The target was an AsnC/Lrp transcription regulator ligand-binding domain from Thermofilaceae: MSEKITVYILVNTQVGKEDEVLKAIRSMEFVEEAYVVYGEFDIIAKLKLPALELLEQAVSNIRKMGGVTKTSTLITSSR

The starting binder was an antibody Fv, numbered sequentially along each chain: VH: QVQLQESGPGLVKPSETLSLTCAVSGYSISDRRGLGWIRQPPGKGLEWIGSIINGRNTEYNPSLKSRVTISVDTSKNQFSLKLSSVTAADTAVYYCAGSSENGFRLANWGQGTLVTVSS VL: QSVLTQPPSVSAAPGQKVTISCSGSSSNIGIFSVSWYQQLPGTAPKLLIYDSNKRPSGIPDRFSGSKSGTSATLGITGLQTGDEADYYCGTLDDSLNSVFGGGTKLEIK

A model of the two together, with the target as the first chain:
Amino acid sequence: MSEKITVYILVNTQVGKEDEVLKAIRSMEFVEEAYVVYGEFDIIAKLKLPALELLEQAVSNIRKMGGVTKTSTLITSSR
Amino acid sequence: QVQLQESGPGLVKPSETLSLTCAVSGYSISDRRGLGWIRQPPGKGLEWIGSIINGRNTEYNPSLKSRVTISVDTSKNQFSLKLSSVTAADTAVYYCAGSSENGFRLANWGQGTLVTVSS
Amino acid sequence: QSVLTQPPSVSAAPGQKVTISCSGSSSNIGIFSVSWYQQLPGTAPKLLIYDSNKRPSGIPDRFSGSKSGTSATLGITGLQTGDEADYYCGTLDDSLNSVFGGGTKLEIK
């Protein structure tokens, strides 16, 4: 049963750390894609999680990366 | 086809600066790929020296950070390594390597160049 | 000592299978995917496995990788004498440094 949950995590970084943090996020388990973006946040990451229970750890892992200052999580609806 | 090639002196005197250049072909080093230097003392394992991303963001091995500089020359499509104040412990094969845009993987390696530190 | 722990050596007969372990921590393998590198005698390392379980083009499917928790495993089946090499695991840590295992020498008896 392929029950993958799509989550977007928005990330802010210290000035000048965007590319380094992007590379690290792209190296994480469950990250399908990530991009540097313009706007309130610096990076958007799309995750495909096999279980919602893994979300808290994924967010924590991003938050502890050097250069990450803020995260915000968007869980997709089934629609 | 991506190719990386190290060049530089194979013999360096103690206390001097080891200086190597990696020529990259098959893609532009101003791409978003990471480029790095790794060394391997004879008969021993791989040691990451440092990396540069997008031609400007550097990360260095903390044990070497005070002695290491990695820089790029985009006009020549080359990046370089300088390691100051060398000792015999810095004798190793030095590799340059390139990462893909997607995550940590060193997909392309140079052939390596032996640098011996000796008087 | 290496941040990632690998056995110093493993051995097996031709045609058999072997696994090589790579033990890390919650600050490296627990966060990031793992790559494996093959270094044949006298040559540069070559990417063997990326994203913990994917093979680059040209790597036969008898090479496999997996990751569970804070550990990763390289599997090699149908062993051939040409597989005699050193094998390294690699990943990132949470300070964004690259880290390698100490290497495992595969001997084919």

The site covered the target's helix from Asp19 to Ser27, the loop from Met28 to Val31, the following strand, and nearby Asn61. The heavy chain faced mainly the charged residues of the helix, and the light chain its far end and the loop. Nothing here was made or tested, so all structures and binding effects are predictions.

The first candidate, heavy-chain p.Asn57Lys + light-chain p.Ile31Gln, was predicted to bind far worse than the start. Heavy-chain Asn57 had only grazed the target, whereas light-chain Ile31 lay against target Met28, Asn61 and Lys64. Polar glutamine may suit that patch poorly, but no reliable pose emerged to check this.

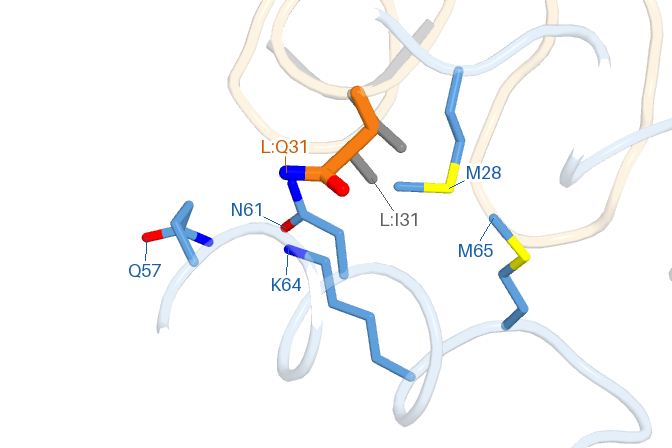
Light-chain p.Ile31Gln is overlaid on the earlier pose near target Met28, Asn61 and Lys64, with the old side chain gray, the new one orange and target residues blue. Each close-up shows one of several predicted models, with close polar atoms joined by dashes; the text goes by what most predictions agree on, which may be fewer bonds.

Heavy-chain p.Arg56Leu + light-chain p.Leu92Ala also underperformed badly in silico. Leucine could not replace the salt bridge from heavy-chain Arg56 to target Asp19, and alanine shortened a side chain that had rested on target Ala24. Either loss could explain why the complex was not modelled convincingly.

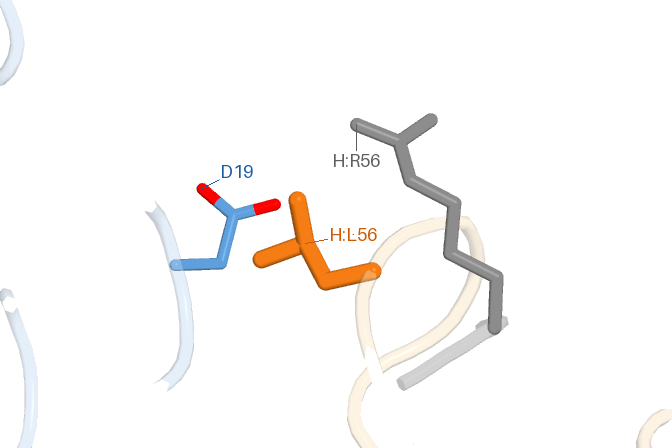
Heavy-chain p.Arg56Leu is overlaid on the earlier pose beside target Asp19.

With heavy-chain p.Glu101Ser + light-chain p.Phe32Gly, predicted affinity fell sharply. Heavy-chain Glu101 had bonded to target Arg26 through its backbone, which serine could in principle still do. Light-chain Phe32 had covered target Ala24, Ser27, Met28 and Met65, so removing its ring seems the likelier cause, although the new pose was too uncertain to tell.

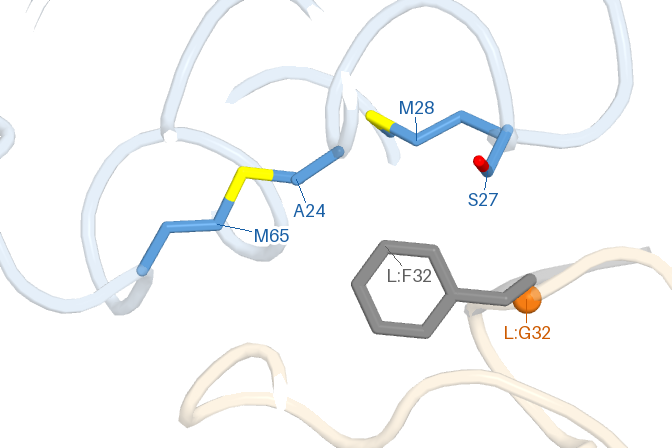
Light-chain p.Phe32Gly is overlaid on the earlier pose near target Ala24, Ser27, Met28 and Met65.

Heavy-chain p.Asn102Asp + p.Phe104Arg was expected to hurt greatly. In CDR-H3, Asn102 had just brushed target Arg26, and the backbone of Phe104 had bonded to target Ser27. Two new charges may have unsettled this loop, but without a dependable pose the contacts offered no explanation.

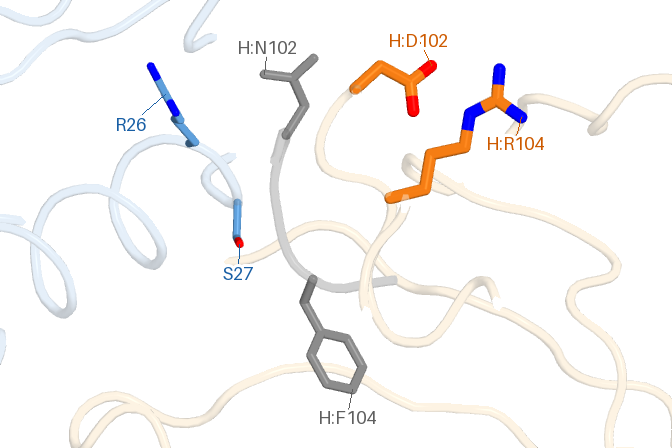
Heavy-chain p.Asn102Asp + p.Phe104Arg is overlaid on the earlier pose by target Arg26 and Ser27.

Heavy-chain p.Asn54Leu + light-chain p.Ile31Val was predicted to bind much worse, again with no trustworthy pose. Leucine lacked the amide through which heavy-chain Asn54 had hydrogen-bonded to target Asp19, and valine offered less surface to target Met28. The start remained the best design so far.

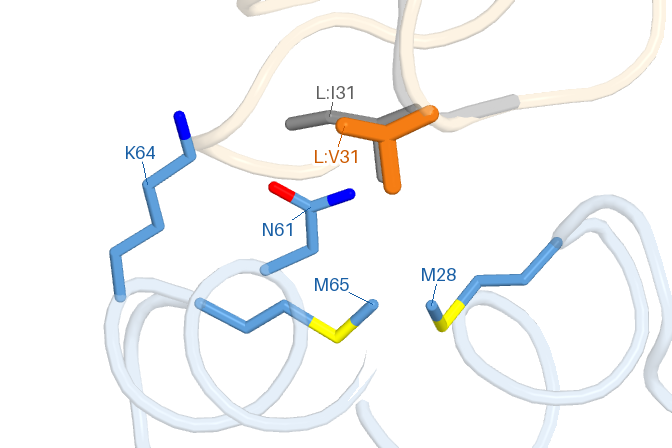
Light-chain p.Ile31Val is overlaid on the earlier pose near target Met28, Asn61 and Lys64.

Heavy-chain p.Gly34Asp brought a large increase in predicted affinity. This CDR-H1 glycine had hardly reached target Lys23, while aspartate packed against it and formed a salt bridge. The pose shifted: light-chain Leu92 gained contact with target Lys23 and Ser27, heavy-chain Ser99 lost its bond to that lysine, and heavy-chain Glu59 lost its bridge to target Lys17. Giving Lys23 a countercharge apparently outweighed those losses, and this became the best design so far.

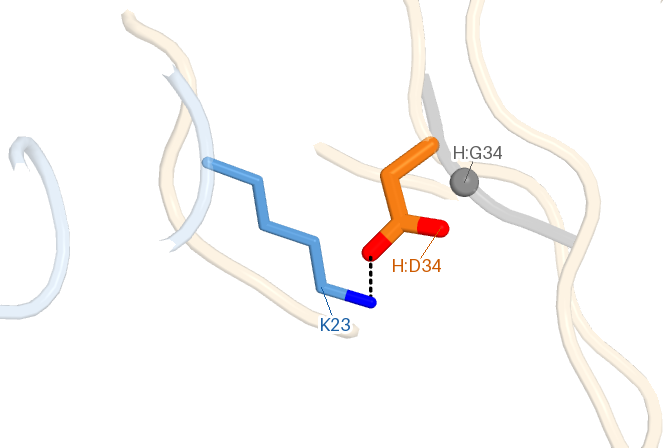
Heavy-chain p.Gly34Asp is shown with target Lys23.

Light-chain p.Ser33Asn + p.Leu92Gln fell far behind that design in silico. Asparagine kept the backbone pairing with target Ser27 but lost the serine's additional hydrogen bond. Glutamine exchanged leucine's packing on target Lys23 and Ser27 for a hydrogen bond to the latter, probably a poor trade.

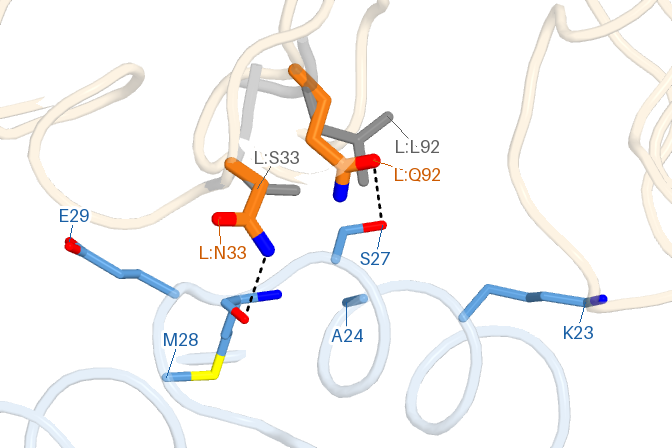
Light-chain p.Ser33Asn + p.Leu92Gln is shown near target Lys23, Ser27 and Met28.

Heavy-chain p.Glu59His + light-chain p.Ser33Tyr was predicted to bind better. Histidine removed a negative charge near target Glu20 and hydrogen-bonded to it. Tyrosine retained the backbone pairing with target Ser27, lay along the target from there to Phe30, and bonded to the backbone of target Phe30 and Val31. Both changes looked chemically favorable, though their shares could not be separated, and both were carried forward.

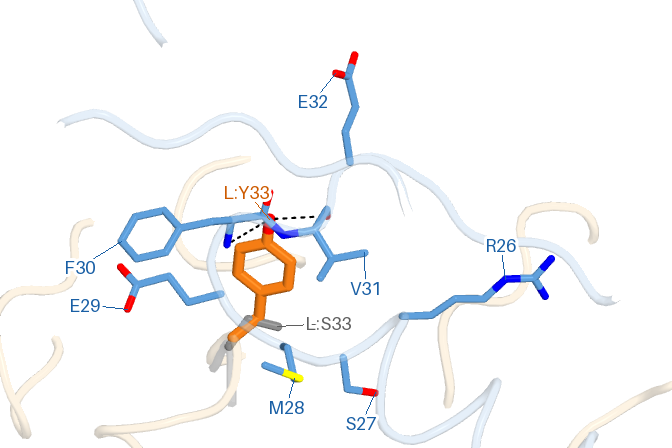
Light-chain p.Ser33Tyr is shown along target Ser27 to Val31.

Heavy-chain p.Asp34Trp caused a steep decrease in predicted affinity. The aspartate was only marginally touching target Lys23 in the preceding model, yet tryptophan held no stable target contact and the binder adopted a different pose. Its bulk, the lost charge, or both probably disrupted the fit, so aspartate stayed.

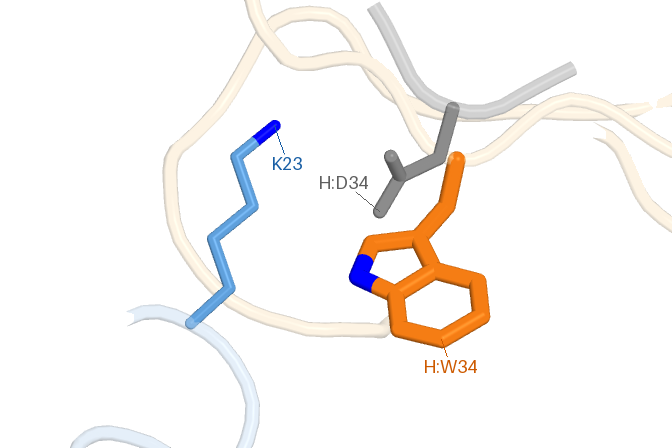
Heavy-chain p.Asp34Trp is shown near target Lys23, with the old binder overlaid on the new pose.

Light-chain p.Asp94Phe + p.Leu96Tyr was expected to hurt. In CDR-L3, phenylalanine reached target Asn61, Lys64 and Met65, where aspartate had made no lasting contact. Tyrosine kept leucine's packing on target Glu20 and Ala24 and added a bond to the backbone of target Gly66. These added contacts did not account for the decline.

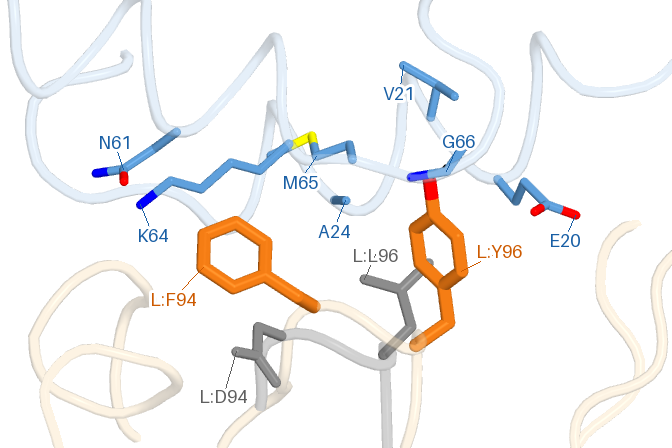
Light-chain p.Asp94Phe + p.Leu96Tyr is shown near target Glu20, Ala24, Asn61 and Lys64 to Gly66.

Light-chain p.Phe32Ile + p.Tyr33Ser underperformed by a wide margin in silico and gave no credible pose. It removed both CDR-L1 rings, which together had covered target Ala24 and Ser27 to Val31. Serine had been tolerated at light-chain position 33 earlier, so the loss of light-chain Phe32 probably contributed.

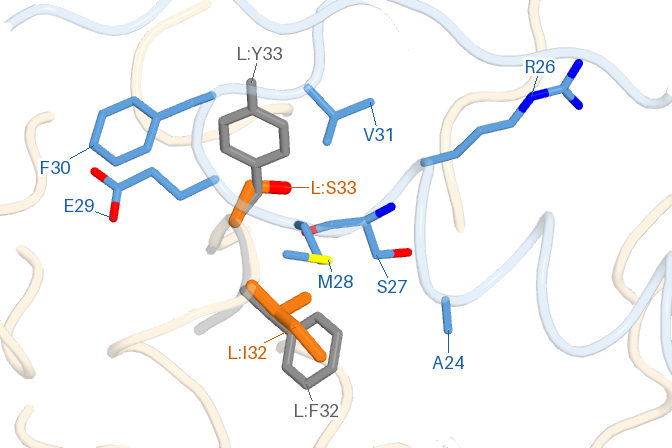
Light-chain p.Phe32Ile + p.Tyr33Ser is overlaid on the earlier pose by target Ala24 and Arg26 to Val31.

Predicted affinity increased with heavy-chain p.Ile53Phe + p.Arg105Lys. Phenylalanine kept isoleucine's contacts with target Asp19 and Lys23 and reached Leu22 in place of Glu20. The arginine had sat close to target Lys23, whereas lysine made no steady contact, plausibly easing repulsion. Heavy-chain His59 switched its hydrogen bond from target Glu20 to Lys23, and the backbone of heavy-chain Arg32 bonded to target Arg26. The pair joined the best design so far.

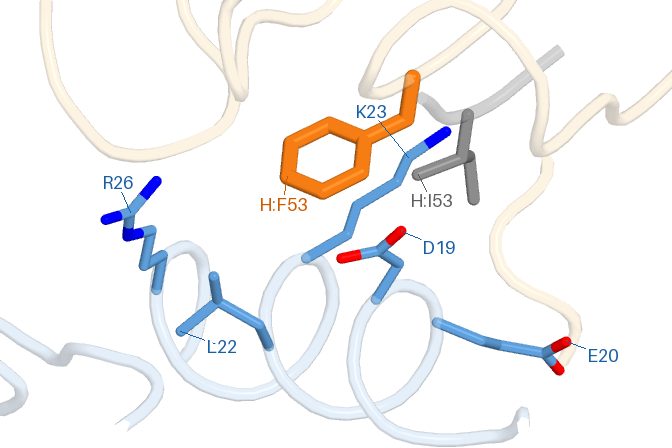
Heavy-chain p.Ile53Phe is shown with target Asp19, Glu20, Leu22, Lys23 and Arg26.

Light-chain p.Leu92Ile + p.Leu96Tyr was predicted to bind worse. Isoleucine still rested on target Ser27 and tyrosine again bonded to target Gly66, but the heavy chain's newly gained bonds to target Lys23 and Arg26 disappeared. Both candidates with this tyrosine had declined, suggesting that it fitted less well than leucine, although it was never tried alone.

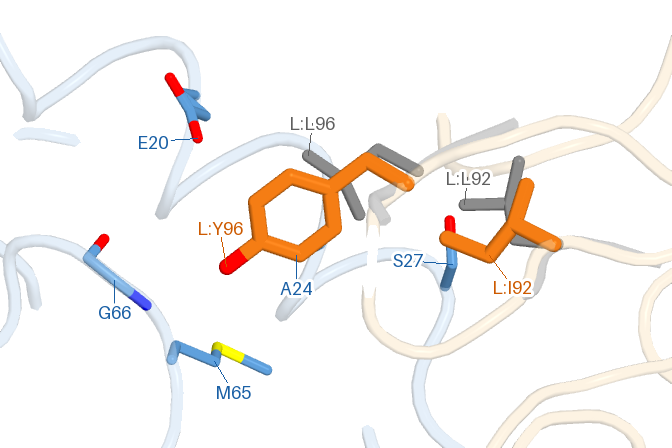
Light-chain p.Leu92Ile + p.Leu96Tyr is shown near target Glu20, Ala24, Ser27 and Gly66.

Heavy-chain p.Phe53Gln + p.Gly103Gln lowered predicted affinity. Glutamine at position 53 bonded to the backbone of target Asp19 but gave up the ring's contact with target Leu22, while the one at 103 only skimmed target Arg26. The same two heavy-chain bonds to target Lys23 and Arg26 were lost. Nonpolar packing seemed more useful here than another polar contact.

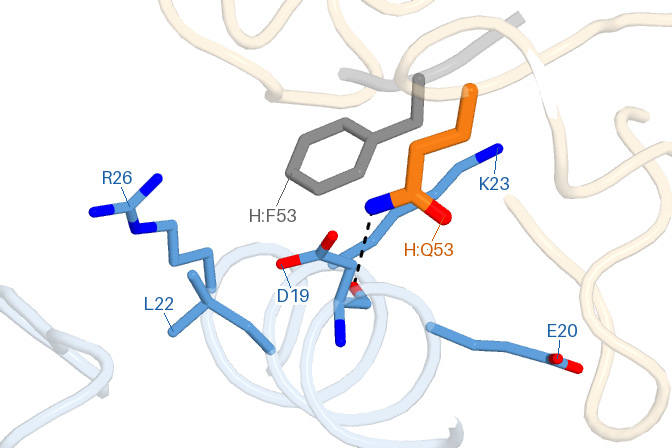
Heavy-chain p.Phe53Gln is shown with target Asp19, Leu22 and Lys23.

Heavy-chain p.Asn102Arg + light-chain p.Tyr33Leu also underperformed in silico. The asparagine had by then formed a hydrogen bond to target Arg26, and arginine replaced it with a like charge. Leucine kept the backbone pairing with target Ser27 but lost tyrosine's packing and hydrogen bonds at target Phe30 and Val31. Either could have caused the drop.

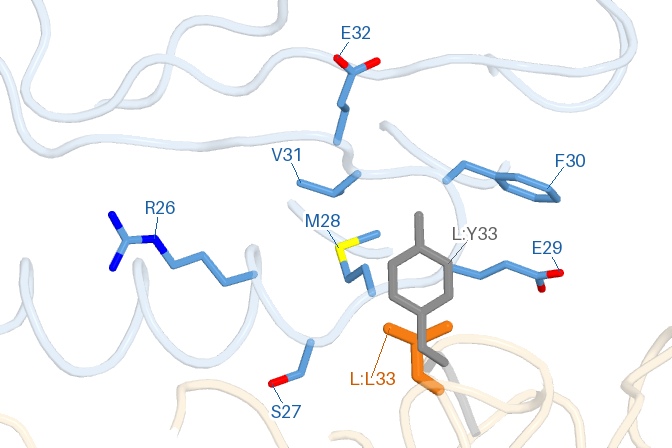
Light-chain p.Tyr33Leu is shown along target Ser27 to Val31.

Heavy-chain p.Asn102Ser + light-chain p.Leu92Ile left predicted affinity essentially unchanged and was not adopted. Serine gave up the bond to target Arg26 and only grazed target Glu32, while isoleucine preserved packing on target Ser27. That bond therefore seemed dispensable, and the tolerated isoleucine pointed further toward light-chain p.Leu96Tyr as the earlier liability.

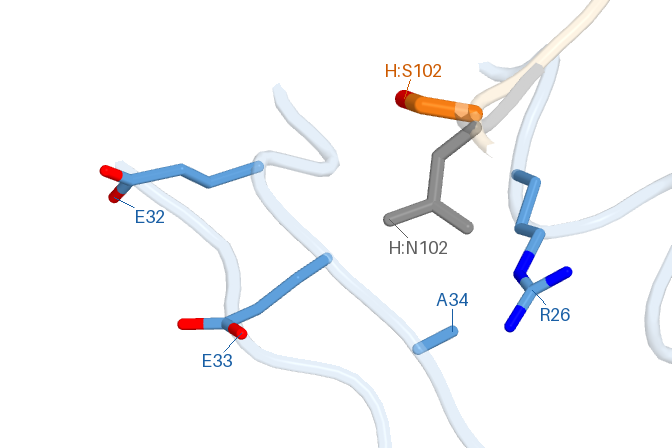
Heavy-chain p.Asn102Ser is shown near target Arg26 and Glu32.

The best design overall carried heavy-chain p.Gly34Asp + p.Ile53Phe + p.Glu59His + p.Arg105Lys + light-chain p.Ser33Tyr. It had a confidently modelled interface and was predicted to bind far better than the start: VH: QVQLQESGPGLVKPSETLSLTCAVSGYSISDRRDLGWIRQPPGKGLEWIGSIFNGRNTHYNPSLKSRVTISVDTSKNQFSLKLSSVTAADTAVYYCAGSSENGFKLANWGQGTLVTVSS VL: QSVLTQPPSVSAAPGQKVTISCSGSSSNIGIFYVSWYQQLPGTAPKLLIYDSNKRPSGIPDRFSGSKSGTSATLGITGLQTGDEADYYCGTLDDSLNSVFGGGTKLEIK

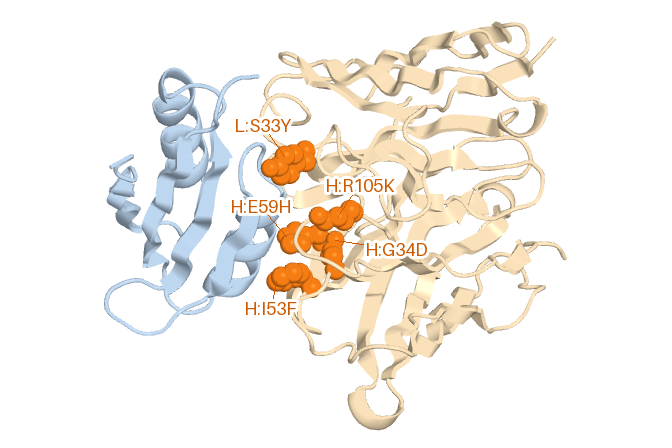
The final complex is shown with the target pale blue, the binder pale orange and side chains that differ from the start as orange spheres.

For this target, the predictions favored a heavy chain that complemented the helix. The clearest case was a small acidic residue at position 34 facing target Lys23, the only gain traced to a single substitution. Around it, the best design had heavy-chain Arg32, Asn54 and Arg56 engaging target Asp19, heavy-chain Phe53 on target Leu22, and heavy-chain His59 in place of an acid near target Glu20.

On the light chain, they favored nonpolar Ile31 and Phe32 near target Asn61 and Met28, and Tyr33 for both packing and hydrogen bonding along the target loop. Medium aliphatic side chains suited positions 92 and 96, against target Ser27 and Ala24. They disfavored tryptophan at heavy-chain 34 and, less certainly because those substitutions came in pairs, tyrosine at light-chain 96, removal of the CDR-L1 rings, loss of polar partners for target Asp19, and positive charge close to target Lys23 or Arg26.